# Minibinder mutations at the surface of a Serratia DUF7716 protein

The binder covers a largely acidic surface on a DUF7716 domain-containing protein from Serratia. Aspartate-rich loops, an exposed tryptophan, a short stretch of strand and neighboring helices form the site, which the 72-residue minibinder meets with its N-terminal loop and first two helices.

Target sequence: MEEEIKMITLKLAEVLDNPEGIDWRHALYLPSNKETWNINVLALVMDPDDVDSDEPDADPEEVKKMGYMYVLTMQDVNSVVENIREQKNIISSEELYEALMFYYRNDAFIVV

Starting binder sequence: QNYDIEELREYAEKLVKKIIKAAKALKEDPGDEKRQRKFFRLLREFRRTAEILKENDLEFYRKLIEILEENL

Predicted structure:
């Protein structure tokens, strides 16, 4: 495959199950309406700096058109998942989601 | 997650340049919410990479911080 993939769409659960399989230079985007967030929401992952101009707008047009917002870098997502896996041997998808949301809200890792 | 140190250095250099550019733009219109959001998002993007560099290439990390201090 010679084409560069700009944007990946997948369930948030799939991102959290294997974040190392995603380009670490990319960012996680979720719907702007936070009331819709759950482990099964569709996430977007793409280069947050894939913009065509020096405009101060922080978001690529693709995510703005879909009504999505920047959440965290994939480096942050990887760190969250690694952290919770170091604390527990068996971790459900919902626990991964809770760890991600805790980090997003508190800028700190959850302690379980 | 295992990071390639050369890729981290290149990424960090790109971010520092973007941070400096965003800082200059913000100074021209400090109340602009888009410029504020861009600047602080770039700082957040830099944070994790910078932490890894601090532990793995302290001299390079210090040079980046000096560049930021001189230009912010």
């Amino acid at each position: 495959m010679e084409e560069e993939i700009k944007m990946i769409t997948l369930k948030l659960a799939e991102v959290l199950d294997n974040p190392e399989g995603i380009d670490w230079r990319h960012a996680l985007y979720l719907p702007s309406n936070k009331e819709t967030w759950n482990i099964n929401v569709l996430a977007l992952v793409m280069d947050p700096d894939d913009v065509d101009s020096d405009e101060p707008d922080a978001d690529p047009e693709e995510v703005k058109k879909m009504g999505y917002m920047y959440v965290l870098t994939m480096q942050d997502v990887n760190s969250v998942v690694e952290n919770i896996r170091e604390q527990k041997n068996i971790i459900s998808s919902e626990e991964l989601y809770e760890a991600l949301m805790f980090y997003y809200r508190n800028d700190a890792f959850i302690v379980v | 997650q295992n990071y390639d140190i050369e890729e981290l250095r290149e990424y960090a250099e790109k971010l520092v340049k973007k941070i400096i550019k965003a800082a200059k733009a913000l100074k021209e219109d400090p109340g602009d919410e888009k410029r504020q959001r861009k600047f602080f998002r770039l700082l957040r993007e830099f944070r994790r990479t910078a932490e890894i560099l601090k532990e793995n290439d302290l001299e390079f990390y210090r040079k980046l911080i000096e560049i930021l201090e001189e230009n912010l």

All structures and outcomes here are computed, and none has been checked by experiment. Mutations always refer to the binder, and each mutant is compared with the baseline, the best design up to that point.

## Helix 2 and the acidic loops

In a word, the prediction for L15R with E45M and R48V is better. On helix 1, R15 forms a salt bridge with target D49, which leucine only grazed. On helix 2, E45 hydrogen-bonded to target Y70 but sat near the like charge of D49, whereas neutral M45 lies against target P48, Y70 and T73. V48 rests on target Q75 and D76, giving up arginine's polar bonds to D76, S79 and Y103. Better charge matching around D49 may explain the gain, though no mutation is isolated. All three carry forward.

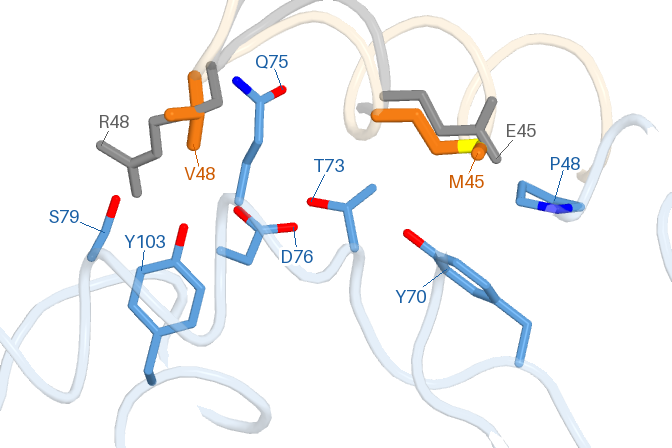
R48V and E45M near target P48, Y70, T73, Q75 and D76, with old side chains gray, new ones orange and target residues blue. Only one of the repeated predictions is pictured each time, with dashes for its possible hydrogen bonds; only those that persist from model to model count as bonds in the text.

If tested, K38I is expected to come out ahead of the baseline. This helix 2 lysine hydrogen-bonded to the backbone of target S53 and E55 and touched P56 and A58. Isoleucine instead leans on target D57. A compact, branched side chain may fit this loop better, although the contacts alone do not explain the gain. I38 joins the baseline.

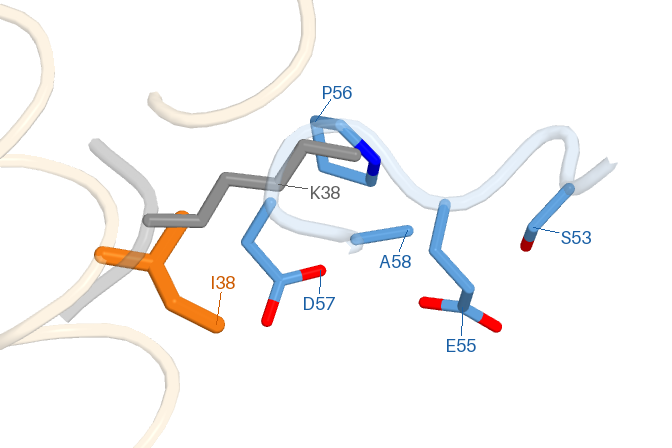
K38I beside target S53, E55, P56, D57 and A58.

It seems that I38H, R41H and T49Q together are strongly unfavorable to predicted binding. In the baseline, these helix 2 positions supply I38's contact with target D57, R41's salt bridge to D59 and contact with Y70, and T49's hydrogen bond to Q75. The mutant cannot be placed reliably on the target, so its contacts and the mutation responsible are unknown.

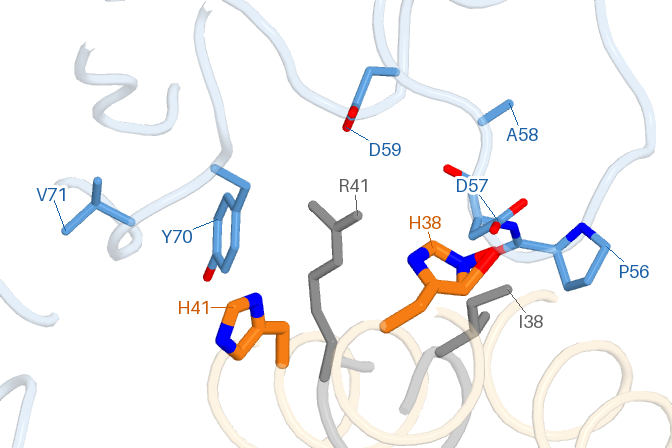
I38H and R41H with target P56, D57, A58, D59 and Y70.

## Helix 1 and the tryptophan patch

For Y11L with I38E, the binding outlook is likely negative. On helix 1, Y11 spans target W24 and R25, while the smaller leucine reaches only W24. E38 touches target P56 and hydrogen-bonds to the backbone of D57, but brings a negative charge close to that aspartate. Either reduced coverage or repulsion could account for the decline.

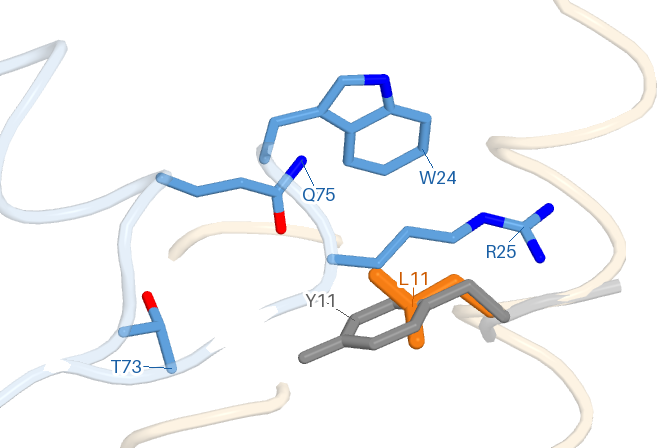
Y11L near target W24 and R25.

The next mutant, E7A with L8F on helix 1, hurts predicted binding. Alanine gives up E7's salt bridge to target R25 and only brushes W24. F8 lies against target W24 as leucine did, gaining no new partner for its bulk. Binder Q1 also loses its hydrogen bond to target N78. The two mutations' effects cannot be separated.

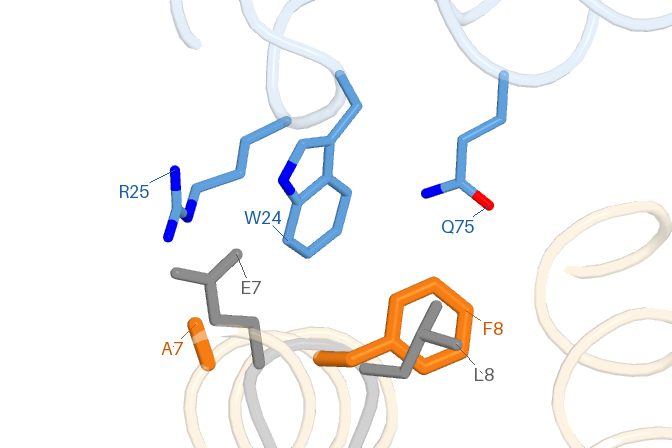
L8F and E7A beside target W24 and R25.

## The middle of helix 2

With M45F in place, the binder is predicted to underperform the baseline. Phenylalanine meets the same target residues as methionine, P48, Y70 and T73, but nearby binder V48 loses contact with target D76. A rigid ring probably fits this spot less well than a flexible chain and may shift the helix.

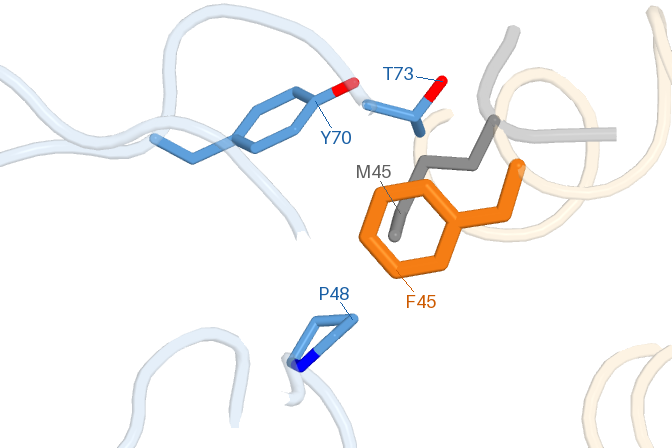
M45F against target P48, Y70 and T73.

The computed effect of T49S is best summed up as neutral. Threonine hydrogen-bonds to target Q75, and serine keeps a link to it through the binder backbone. Threonine's methyl group therefore appears dispensable, although the baseline retains T49.

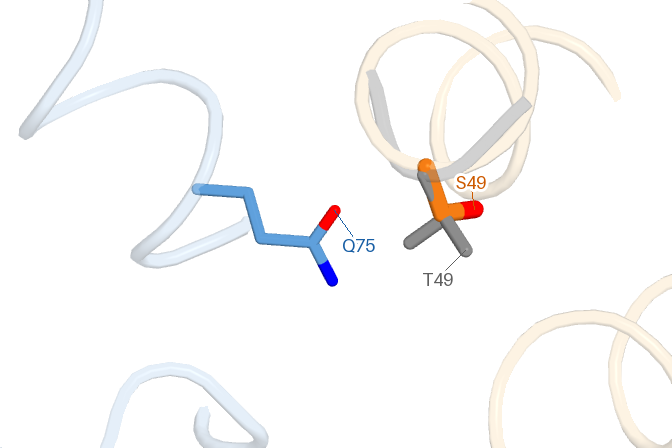
T49S beside target Q75.

## Contacts along both helices and the N-terminus

If tested, E7K with I38L should fall far behind the baseline. The baseline pairs E7 with target R25 and sets I38 against target D57, but the mutant yields no trustworthy bound arrangement. A lysine facing R25 would plausibly be repelled, though leucine's different branching may also contribute.

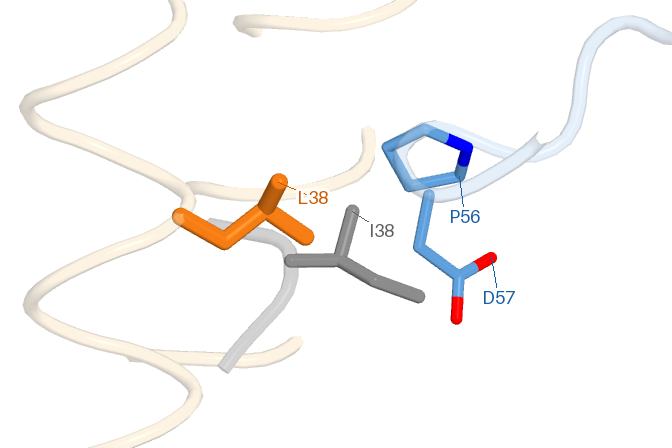
I38L near target P56 and D57.

The combination of Q1N, Y3S and Y11F appears highly unfavorable to modelled binding. In the N-terminal loop, Q1 hydrogen-bonded to target N78 and, through its backbone, E82, while Y3 lay against target W24 and Q75. Neither replacement keeps a consistent hold on the target. F11 preserves tyrosine's contacts with target W24 and R25, which points to the loop as the likelier cause.

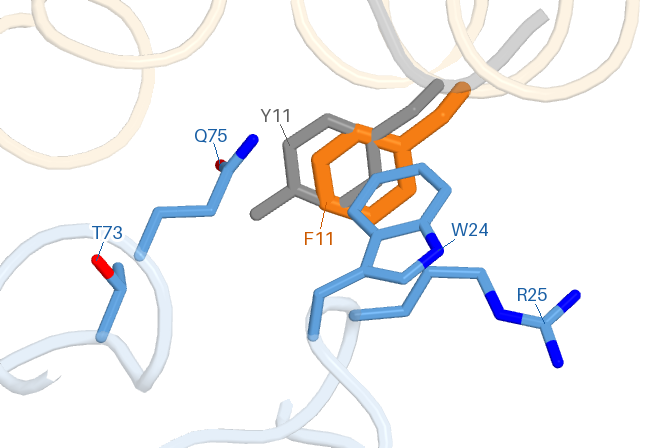
Y11F near target W24 and R25.

For R15L with I38K, the predicted outlook is strongly negative. Both mutations restore starting residues. L15 loses the salt bridge to target D49, and K38 touches target P56 in place of D57. Binder K14 and V48 also lose contact with target D49 and D76, respectively. Lysine already ranked below isoleucine at 38, and removing R15 probably compounds the loss.

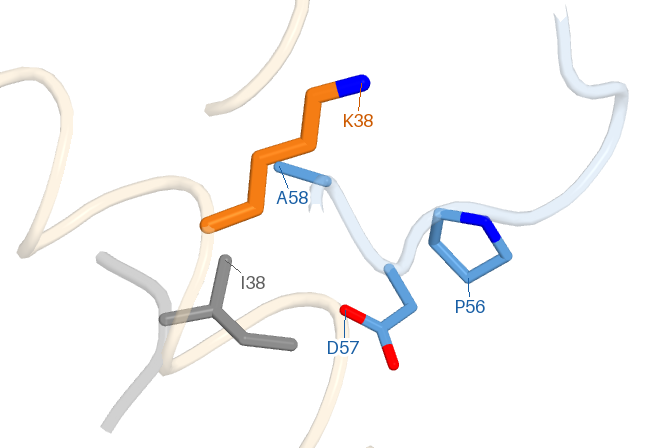
I38K beside target P56, D57 and A58.

T49I, on helix 2, severely hurts predicted binding. It swaps the hydroxyl of a threonine that hydrogen-bonds to target Q75 for a larger nonpolar group, and no dependable complex emerges. Because serine is tolerated, the position seems to need a small, polar residue. Crowding might also have affected the earlier mutant containing T49Q.

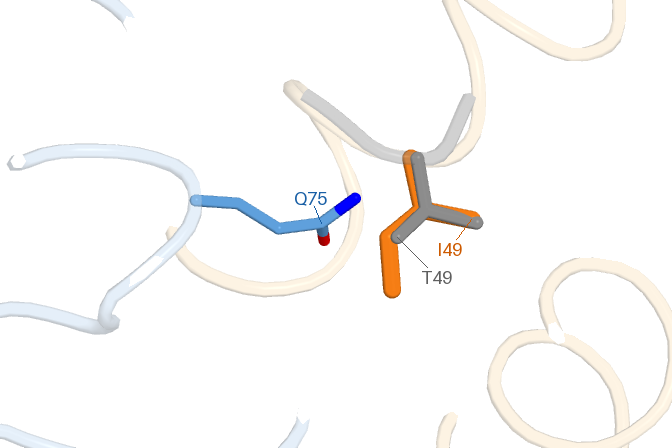
T49I beside target Q75, with the mutant overlaid on the earlier design's pose.

With R15G, K18R and K34L in place, the binder is expected to do far worse than the baseline. Glycine removes R15's salt bridge to target D49 and may destabilize helix 1, and binder K14 loses its own bridge to D49. R18 keeps lysine's pairing with that aspartate, while position 34 on helix 2 merely trades a glancing contact with target D57 for one with P56. R15G is thus the leading suspect.

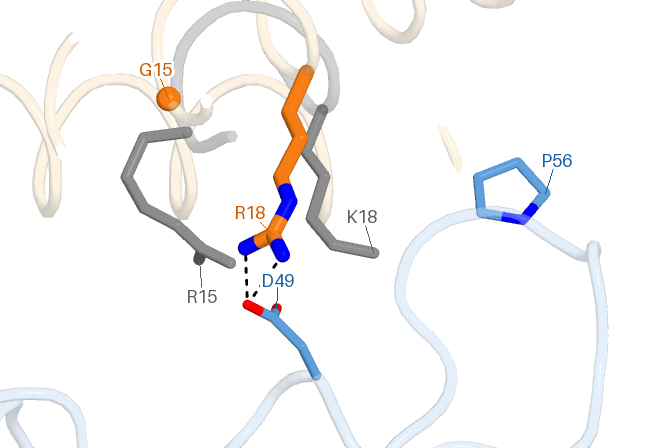
K18R and R15G near target D49 and P56.

Neutral is the word for the predicted effect of Q1H. Histidine gives up glutamine's hydrogen bond to target N78, touches target E20 instead and keeps the backbone hydrogen bond to E82. The terminal side chain appears to have some freedom, and Q1 stays.

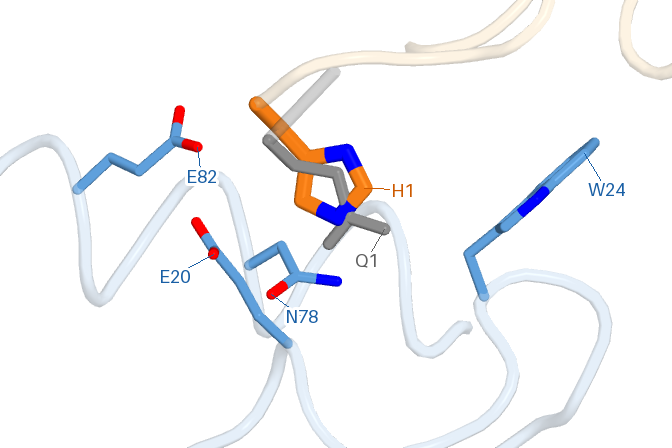
Q1H among target E20, W24, N78 and E82.

## Charged pairs at the rim

If tested, E7S with K18L should come out about level with the baseline. Serine replaces the salt bridge to target R25 with a hydrogen bond and also touches W24. L18 leaves target D49 for P56, whose nonpolar ring binder L42 now meets too. Neither original salt bridge seems essential when other contacts compensate. The baseline is unchanged.

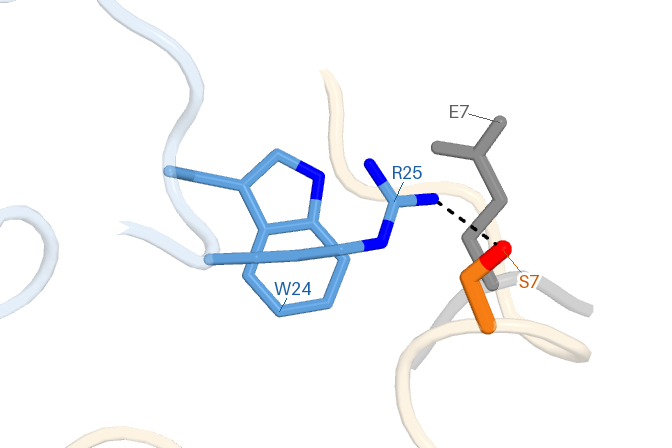
E7S beside target W24 and R25.

E7D with R15E seems very unfavorable to predicted binding. The shorter D7 only skims target W24 and R25, losing the salt bridge, while E15 puts a negative charge beside target D49 where arginine paired with it. Since the bridge at 7 appears replaceable, the charge reversal at 15 is probably the larger problem.

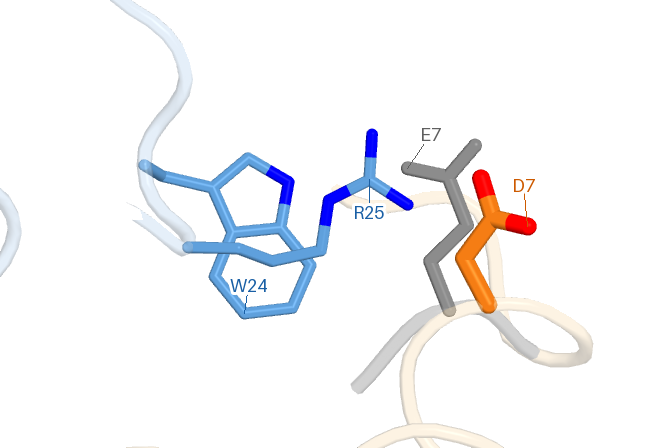
E7D near target W24 and R25.

For R41K with N56L, both on helix 2, the binding outlook is likely positive. K41 stays against target Y70 but drops arginine's salt bridge to D59. Binder position 56 makes no lasting target contact as either residue. Elsewhere, binder K18 and L42 gain contact with target P56, while Q1, Y3 and K14 lose contacts with target E82, Q75 and D49, respectively. The helices may settle differently, but the contacts do not establish which mutation helps. Both are kept.

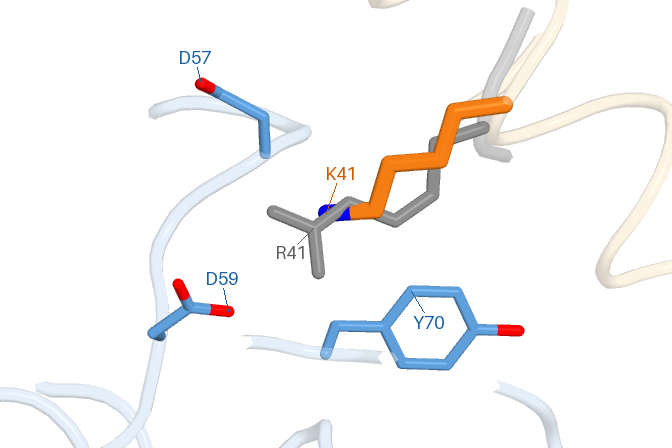
R41K near target D57, D59 and Y70.

## The complete interface

The best design overall carries L15R, K38I, R41K, E45M, R48V and N56L. It is predicted to bind far better than the starting design, with a confidently modelled interface.

Final binder sequence: QNYDIEELREYAEKRVKKIIKAAKALKEDPGDEKRQRIFFKLLRMFRVTAEILKELDLEFYRKLIEILEENL

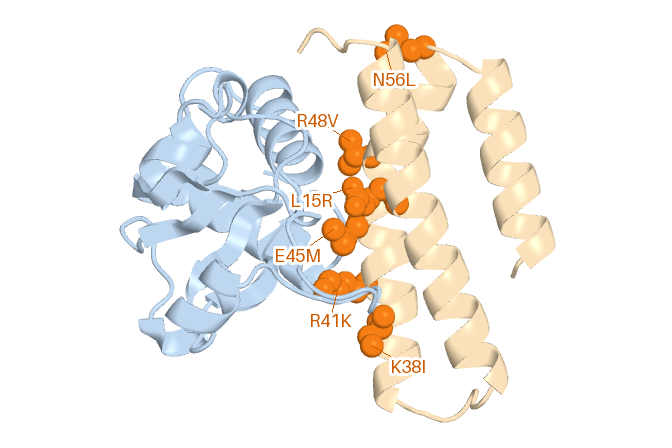
The final complex, with the target pale blue, the binder pale orange and side chains that differ from the start shown as orange spheres.

The predictions favor positive charge facing the target's aspartates. Binder R15 and K18 pair with target D49, and every mutant that removes R15 fares much worse, though always alongside other mutations. Binder R44 and R47, never varied, bridge to target D107, with R47 also reaching D76 and Y103.

Elsewhere, the predictions favor well-fitted, mostly uncharged side chains: flexible methionine at binder 45 against target P48, Y70 and T73, isoleucine at 38 against target D57, and small threonine or serine at 49 beside target Q75. Binder V48 and K41 are compatible with this fit, though neither is tested alone. Around target W24, the preferred arrangement keeps binder Y3, L8 and an aromatic residue at 11, with glutamate or serine at 7 facing target R25.

The clearest things to avoid are a large nonpolar residue at binder 49, phenylalanine at 45 and lysine at 38. Combined mutants also argue against shrinking Y3 and against like-charge pairs, whether an acid at 15 or 38 or a lysine at 7.